Reading substitutions in an antibody Fv against a DUF7662 protein

The target is a DUF7662 domain-containing protein from Alphaproteobacteria, and the sequence here may be a single domain of it.

Target sequence: MGKYDPLGGYLRRLKTDSVDLGFAEIERILGAMLPKSAQRPQWWANQIDPQGRHVQTRAWREAGYDAFPEAGAERVRFVRRQV

Starting Fv, heavy and light variable domains: VH: EVQLVESGGGLVQPGGSLRLSCAASGFTFSPPPMNWVRQAPGKGLEWVGEIFLDGGEETTHYAESVKGRFTISRDDSKNSLYLQMNSLKTEDTAVYYCARAFSFWDNGKWLSSGFAPWGQGTTVTVSS VL: DIVMTQTPLSLSVTPGQPASISCKSSQSLLSPNGLTLLNWVLQKPGQSPQRLIYEVSKRSSGVPDRFSGSGSGTDFTLKISRVEAEDVGVYYCMQGYTLPTFGQGTKLEIK

Structure prediction before any mutation:
Amino acid sequence: MGKYDPLGGYLRRLKTDSVDLGFAEIERILGAMLPKSAQRPQWWANQIDPQGRHVQTRAWREAGYDAFPEAGAERVRFVRRQV
Amino acid sequence: EVQLVESGGGLVQPGGSLRLSCAASGFTFSPPPMNWVRQAPGKGLEWVGEIFLDGGEETTHYAESVKGRFTISRDDSKNSLYLQMNSLKTEDTAVYYCARAFSFWDNGKWLSSGFAPWGQGTTVTVSS
Amino acid sequence: DIVMTQTPLSLSVTPGQPASISCKSSQSLLSPNGLTLLNWVLQKPGQSPQRLIYEVSKRSSGVPDRFSGSGSGTDFTLKISRVEAEDVGVYYCMQGYTLPTFGQGTKLEIK
């Protein structure tokens, strides 16, 4: 049971290829606050860490999405991978 | 909702200095990347420079044609963007626009999805 | 710097007819995660530039659906399915993959 699994579940249920979510929306989906490190764009990196240190990345990557945090906003665009 | 208004343009002699301002409204508490773009009379658009936050650090980049002579700064408490232009040349004559960028992080790199909105522009004429 | 090359540089179109503008970049605009940073800007006579299309094919708010963008890698196209009088202006492509650079512009006129 991962802290970020609810985000993966939310993304899997989407009918669209992309969605923009504010941090507040993500926290409602998670039922928990994002860590302070989520303010850094590197926290949203799309590479799966082979040592499992970035468990949040698995939530959207395994749902078939990549994350693209927006500069100057507390908002992230999730885009469904094509191929 | 987001509005940009440039001011401070005018006539200046070569070698002179001028400071342009861009007043912004409608921004959230985290200011977005801001850019200056210019257009010489009868010519196309030329990017001048940008200012943005990269991991909490204020970062600027400049076109080679203005590097070392132009400085971009901002005052978040006044929602204002500035372009300090020093050592002006006749080829700096242009309409100067400020513009908000939409930028997204992708694997170590900030990528721009264009500029919107643009201000109405302010005219700088460098002539003796 | 990434060089953006537009063709044609000038285009005269009969009202109601389609128009097509090509933009080529000197290197790929595709990010490692599939985001492609090609944008189109319209500057109408006497007006400031406005974003028309972003990320290849996404229309900015208020842009009619007769405008469409396509392409990948280094080759991109803006199409207007039926040109109207209000479409007159200069169209620029712009890349956002590195420090922004613009194409030379394509002037669209009604004939």

Numbering runs sequentially along each chain shown. The site centers on target Phe68 and Pro69, in a strand, and the loop that follows through Glu70, Ala71 and Gly72. Around these, the target presents Pro41 and Gln42 from a helix, Ala45 and Asn46 from a loop, and Asp20, Arg75 and Arg77 from strands.

The starting Fv meets this surface mostly through its heavy CDR3, with help from heavy CDR1 and light CDR1 and CDR2. Each candidate is compared with the parent sequence, meaning the best design up to that point. All structures and effects on binding are computed estimates, untested by experiment.

1. When heavy tryptophan 105 to proline is introduced into the parent sequence, predicted binding declines. The tryptophan, in CDR3, rests against target Pro41, Gln42 and Pro69 and makes a backbone hydrogen bond with Pro69. The proline variant cannot be placed reliably, so its contacts are unknown. Proline lacks both the broad ring and a backbone NH, and either loss could matter.

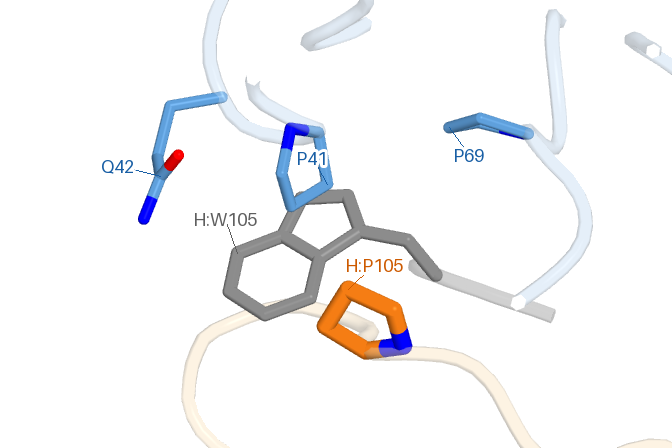
Heavy tryptophan 105 to proline, overlaid on the parent's pose, with the old side chain gray, the new one orange, and target Pro41, Gln42 and Pro69 blue. Throughout, dashed lines are the polar contacts of just the one model drawn; some don't hold up in repeat predictions, and the text doesn't count them.

2. It seems that heavy proline 31 to lysine, placed in the parent sequence, is highly favorable to predicted binding. This CDR1 proline only grazes target Gly72, whereas the lysine forms a backbone-to-backbone hydrogen bond with it. The gain probably comes from how the main chain meets the target loop, since no salt bridge appears for the new charge. The change is carried forward.

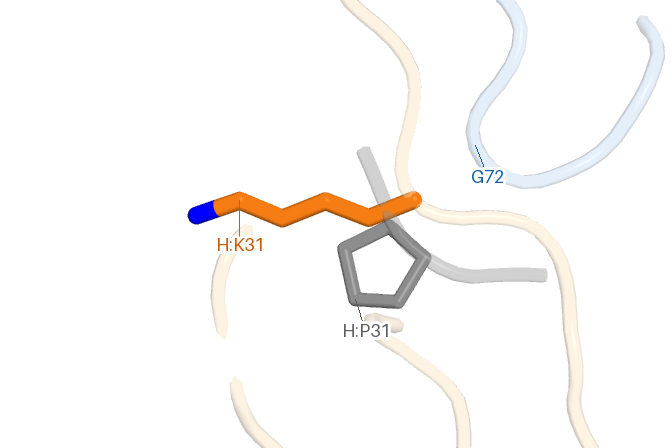
Heavy proline 31 to lysine, beside target Gly72.

3. Following heavy lysine 31 to asparagine, the complex is predicted to be much less stable. The hydrogen bond with target Gly72 disappears, leaving a faint contact. Asparagine has an ordinary backbone, so simply being rid of proline is apparently not enough, and lysine may better support the conformation that makes the bond. Heavy Lys31 stays.

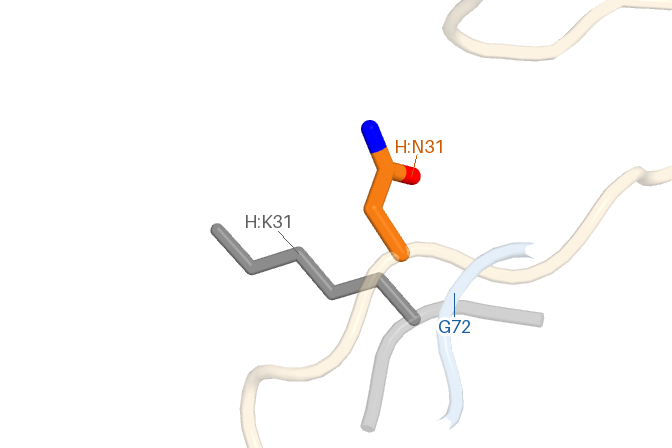
Heavy lysine 31 to asparagine, beside target Gly72.

4. In the heavy proline 32 to aspartate variant, modeled recognition of the target is far poorer than in the parent sequence. The proline brushes target Ala71 and Gly72, while the aspartate brushes Gly72 and Ala73. Heavy Lys31 and Trp110 even gain packing, on target Gly72 and Glu70 respectively, so the contacts do not explain the drop. The proline, which is retained, may help shape CDR1.

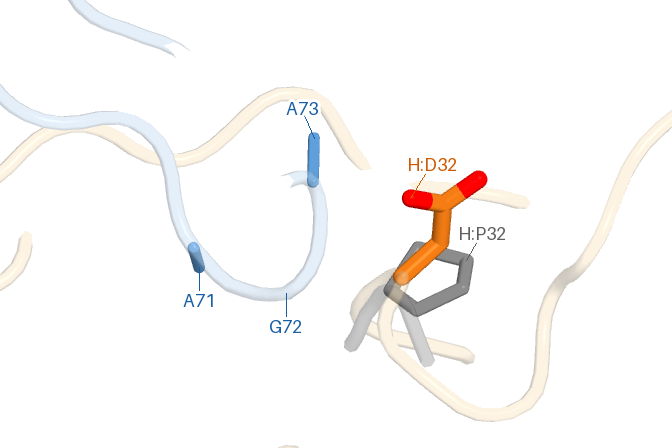
Heavy proline 32 to aspartate, with target Ala71, Gly72 and Ala73.

5. When heavy tryptophan 105 is changed to isoleucine, predicted binding falls sharply. No trustworthy arrangement emerges to compare with the tryptophan's contacts on target Pro41, Gln42 and Pro69. Isoleucine is hydrophobic but short and branched, which suggests that hydrophobicity alone cannot replace a flat ring lying against prolines.

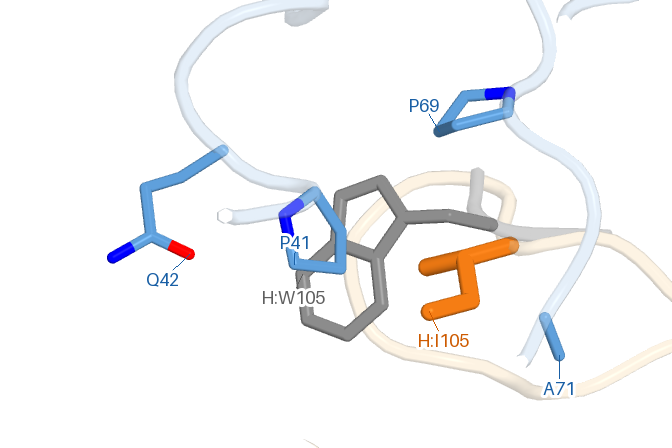
Heavy tryptophan 105 to isoleucine, with target Pro41, Gln42, Pro69 and Ala71.

6. Heavy phenylalanine 104 to tyrosine seems inconsequential for predicted binding. Either ring at this CDR3 position packs against target Phe68, Glu70 and Arg77, and tyrosine adds a hydrogen bond to Arg77. That bond may only repay the cost of taking the hydroxyl out of water. The parent sequence keeps phenylalanine.

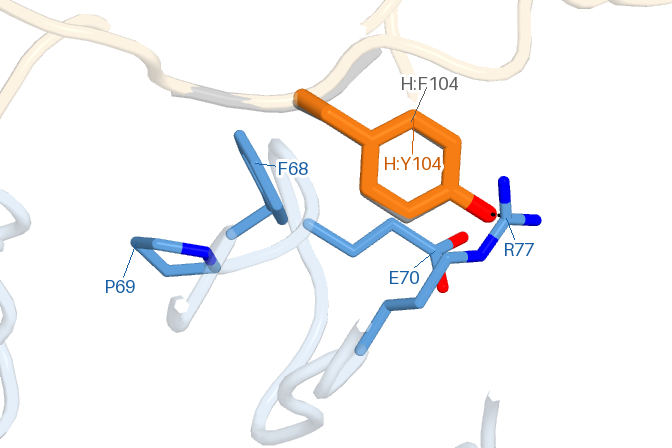
Heavy phenylalanine 104 to tyrosine, with target Phe68, Pro69, Glu70 and Arg77.

7. Following heavy tryptophan 105 to methionine, the modeled complex is far less stable. Methionine preserves the packing on target Pro41 and Pro69 and the backbone hydrogen bond with Pro69, but loses target Gln42. So large a penalty with so much preserved suggests that the area and rigidity of the indole ring matter.

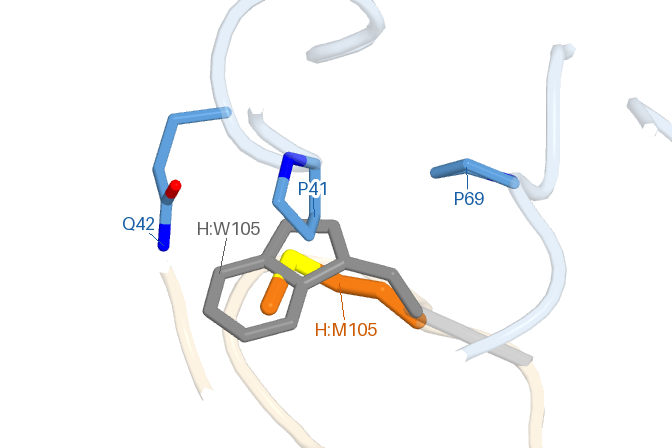
Heavy tryptophan 105 to methionine, with target Pro41, Gln42 and Pro69.

8. In the heavy tryptophan 105 to arginine variant, recognition is expected to be much poorer than in the parent sequence. Its position on the target is too uncertain to assign contacts. Arginine is large and has a flat end, but its charge and flexibility probably suit target Pro41 and Pro69 badly. The tryptophan remains.

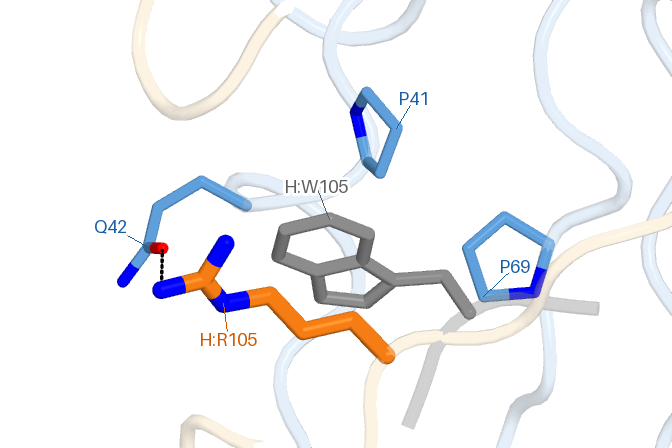
Heavy tryptophan 105 to arginine, with target Pro41, Gln42 and Pro69.

9. When heavy phenylalanine 104 to lysine is introduced, computed binding declines steeply. The phenylalanine lies against target Phe68, Glu70 and Arg77, while the lysine variant has no dependable placement. Lysine could in principle pair with target Glu70, but it gives up the ring and may bring positive charge near target Arg77. The change is dropped.

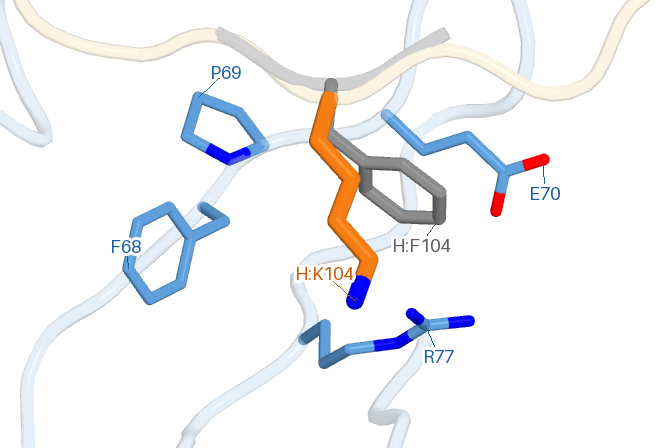
Heavy phenylalanine 104 to lysine, overlaid on the parent's pose, with target Phe68, Pro69, Glu70 and Arg77.

10. It seems that light asparagine 33 to valine is very unfavorable to predicted binding. The asparagine, in CDR1, sits against target Phe68, and how the valine variant would dock is unresolved. A hydrophobic residue looks reasonable beside a phenyl ring, but branched valine may not tolerate the loop geometry that asparagine allows. Light Asn33 stays.

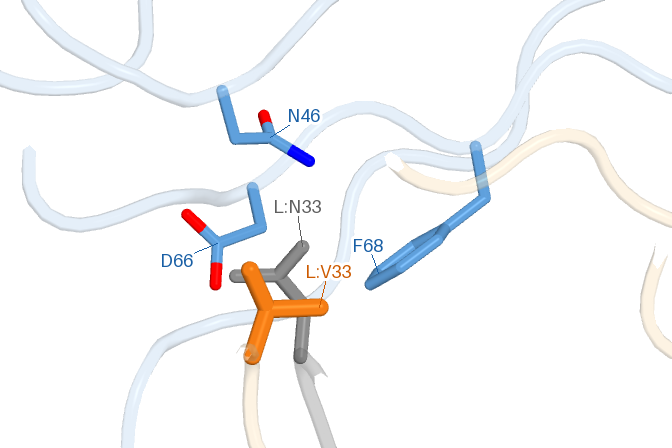
Light asparagine 33 to valine, with target Asn46, Asp66 and Phe68.

11. Following heavy serine 103 to lysine, the complex is predicted to be more stable. Both residues make the same backbone hydrogen bond from CDR3 to target Ala71. Elsewhere, heavy Trp110 gains packing on target Glu70 and heavy Pro33 loses its packing on target Ala71. A small resettling of the loops may be responsible, though the contacts give no clear cause. Heavy Lys103 joins the parent sequence.

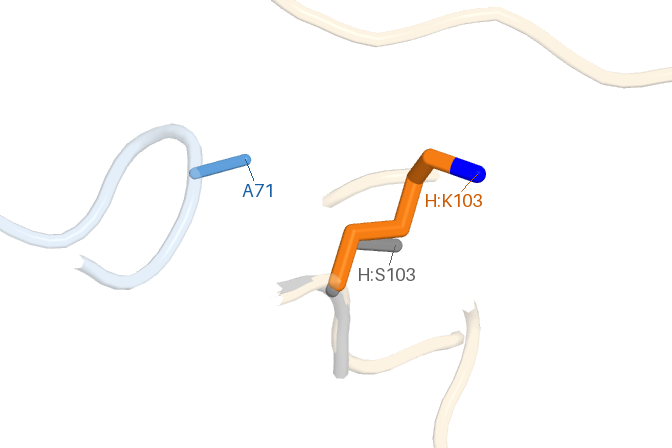
Heavy serine 103 to lysine, beside target Ala71.

12. In the heavy glycine 55 to leucine variant, modeled recognition is poorer than in the parent sequence. This CDR2 glycine just reaches target Gln39 and Pro41, while leucine packs against Pro41. The added contact does not pay, perhaps because the loop needs glycine's backbone freedom, and glycine is kept.

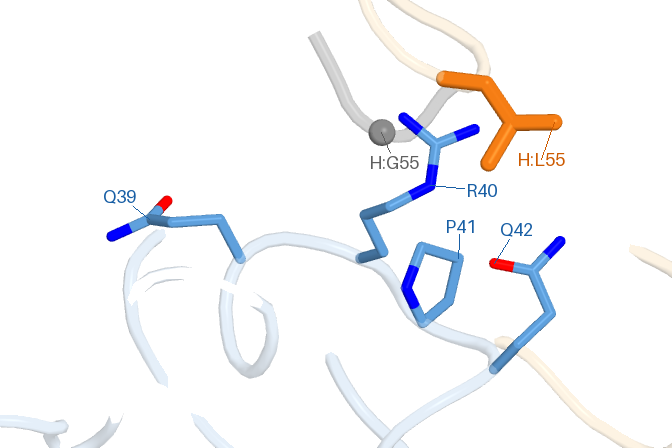
Heavy glycine 55 to leucine, with target Gln39, Arg40, Pro41 and Gln42.

13. When heavy aspartate 106 is changed to serine, predicted binding weakens. Both side chains lie against target Phe68, so the contacts leave the difference unexplained. The aspartate might help organize CDR3 or contribute through its charge, and it stays in the parent sequence.

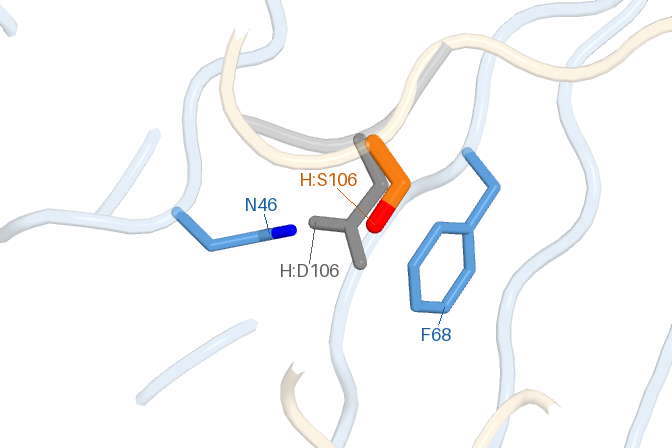
Heavy aspartate 106 to serine, with target Asn46 and Phe68.

14. Heavy phenylalanine 102 to arginine appears favorable to computed binding. The phenylalanine, in CDR3, hardly reaches target Glu70. Arginine packs against it and forms salt bridges with both target Asp20 and Glu70, which presumably outweigh its closeness to the positive target Arg75 and Arg77. Heavy Leu53 also gains packing on target Gly72, as does light Asn33 on target Asn46. The change is carried forward.

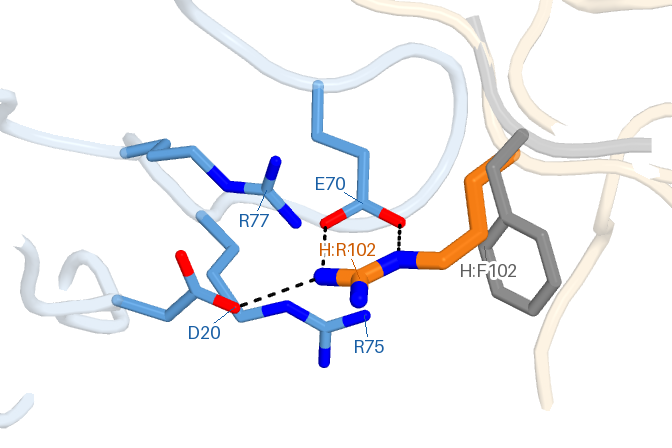
Heavy phenylalanine 102 to arginine, with target Asp20, Glu70, Arg75 and Arg77.

15. Following heavy proline 33 to aspartate, the modeled complex is less stable. In the current parent sequence this CDR1 proline only skims target Ala71, and the aspartate makes no persistent contact. So little is lost directly that altered loop shape or a poorly accommodated charge seems a likelier cause. The proline is retained.

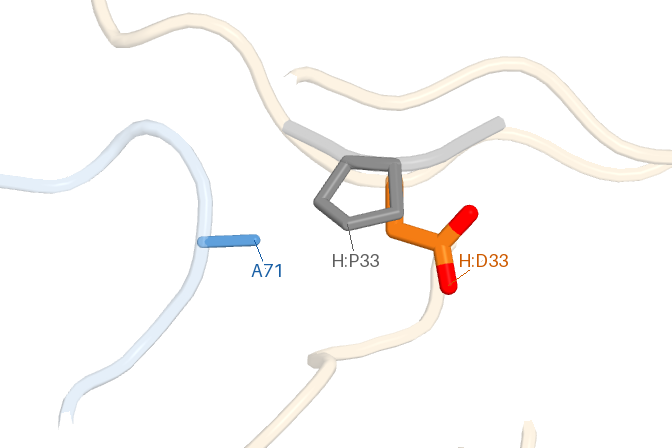
Heavy proline 33 to aspartate, with target Ala71.

16. In the heavy phenylalanine 52 to tyrosine variant, predicted recognition is about equal to that of the parent sequence. The phenylalanine, in CDR2, has a marginal contact with target Ala71, and the tyrosine has no consistent contact. The position probably contributes little directly, and the change is not adopted.

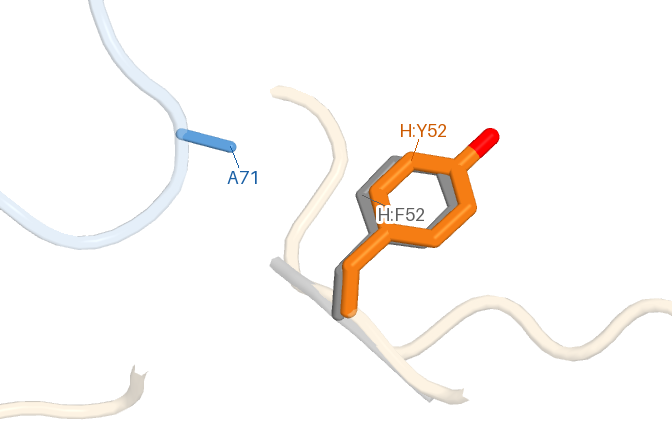
Heavy phenylalanine 52 to tyrosine, with target Ala71.

17. When heavy leucine 53 to valine is introduced, predicted binding holds roughly steady. This CDR2 leucine packs against target Gly72, whereas the shorter valine only brushes Ala71 and Gly72. Light Asn33 also loses its packing on target Asn46. Both contacts therefore look dispensable, but with nothing gained, leucine stays.

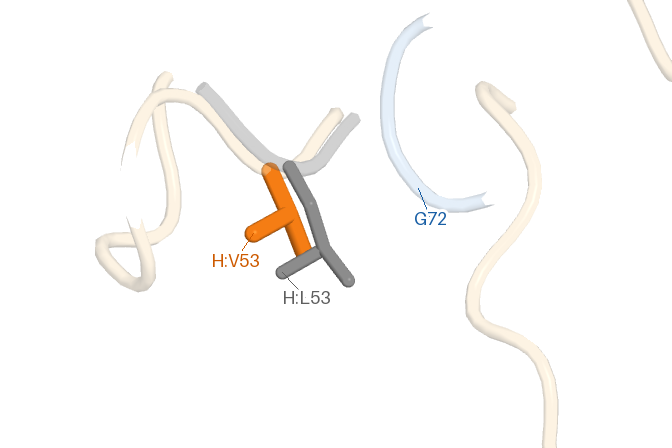
Heavy leucine 53 to valine, beside target Gly72.

The best design in the series is candidate 14, which combines heavy proline 31 to lysine, serine 103 to lysine and phenylalanine 102 to arginine. It is predicted to bind far better than the starting Fv, and its interface is modeled with confidence.

Final sequence: VH: EVQLVESGGGLVQPGGSLRLSCAASGFTFSKPPMNWVRQAPGKGLEWVGEIFLDGGEETTHYAESVKGRFTISRDDSKNSLYLQMNSLKTEDTAVYYCARARKFWDNGKWLSSGFAPWGQGTTVTVSS VL: DIVMTQTPLSLSVTPGQPASISCKSSQSLLSPNGLTLLNWVLQKPGQSPQRLIYEVSKRSSGVPDRFSGSGSGTDFTLKISRVEAEDVGVYYCMQGYTLPTFGQGTKLEIK

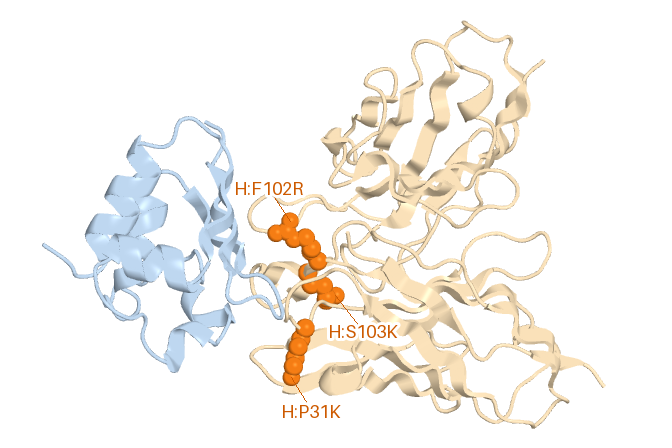
The whole final complex, with the target pale blue, the binder pale orange and the side chains that differ from the start as orange spheres.

For this target, the predictions favor an aromatic core in heavy CDR3. Heavy 105 wants tryptophan, which in the final model covers target Pro41, Gln42, Ala45 and Pro69. Heavy 104 wants a ring against target Phe68, Glu70 and Arg77, with phenylalanine and tyrosine about equal. Heavy Trp110 adds packing on target Pro41, Glu70 and Ala71, though no candidate tests it.

Around that core, the favored design makes backbone hydrogen bonds from heavy 105, 103 and 31 to target Pro69, Ala71 and Gly72 respectively. Lysine is the preferred residue among those tried at heavy 31 and 103, even though the contact runs through the main chain. At heavy 102 the preference is arginine, which reaches the acidic target Asp20 and Glu70. Heavy Asp106 and light Asn33 are best kept beside target Phe68. Light Leu35 also touches that ring and light Glu55 pairs with target Arg77, but neither is varied here.

The predictions argue against proline, isoleucine, methionine or arginine at heavy 105, lysine at heavy 104, aspartate in place of heavy Pro32 or Pro33, and leucine in place of heavy Gly55. They also caution against choosing a change just because it adds a contact: the extra hydrogen bond at heavy 104 brings no clear gain, and the extra packing at heavy 55 comes with weaker predicted binding.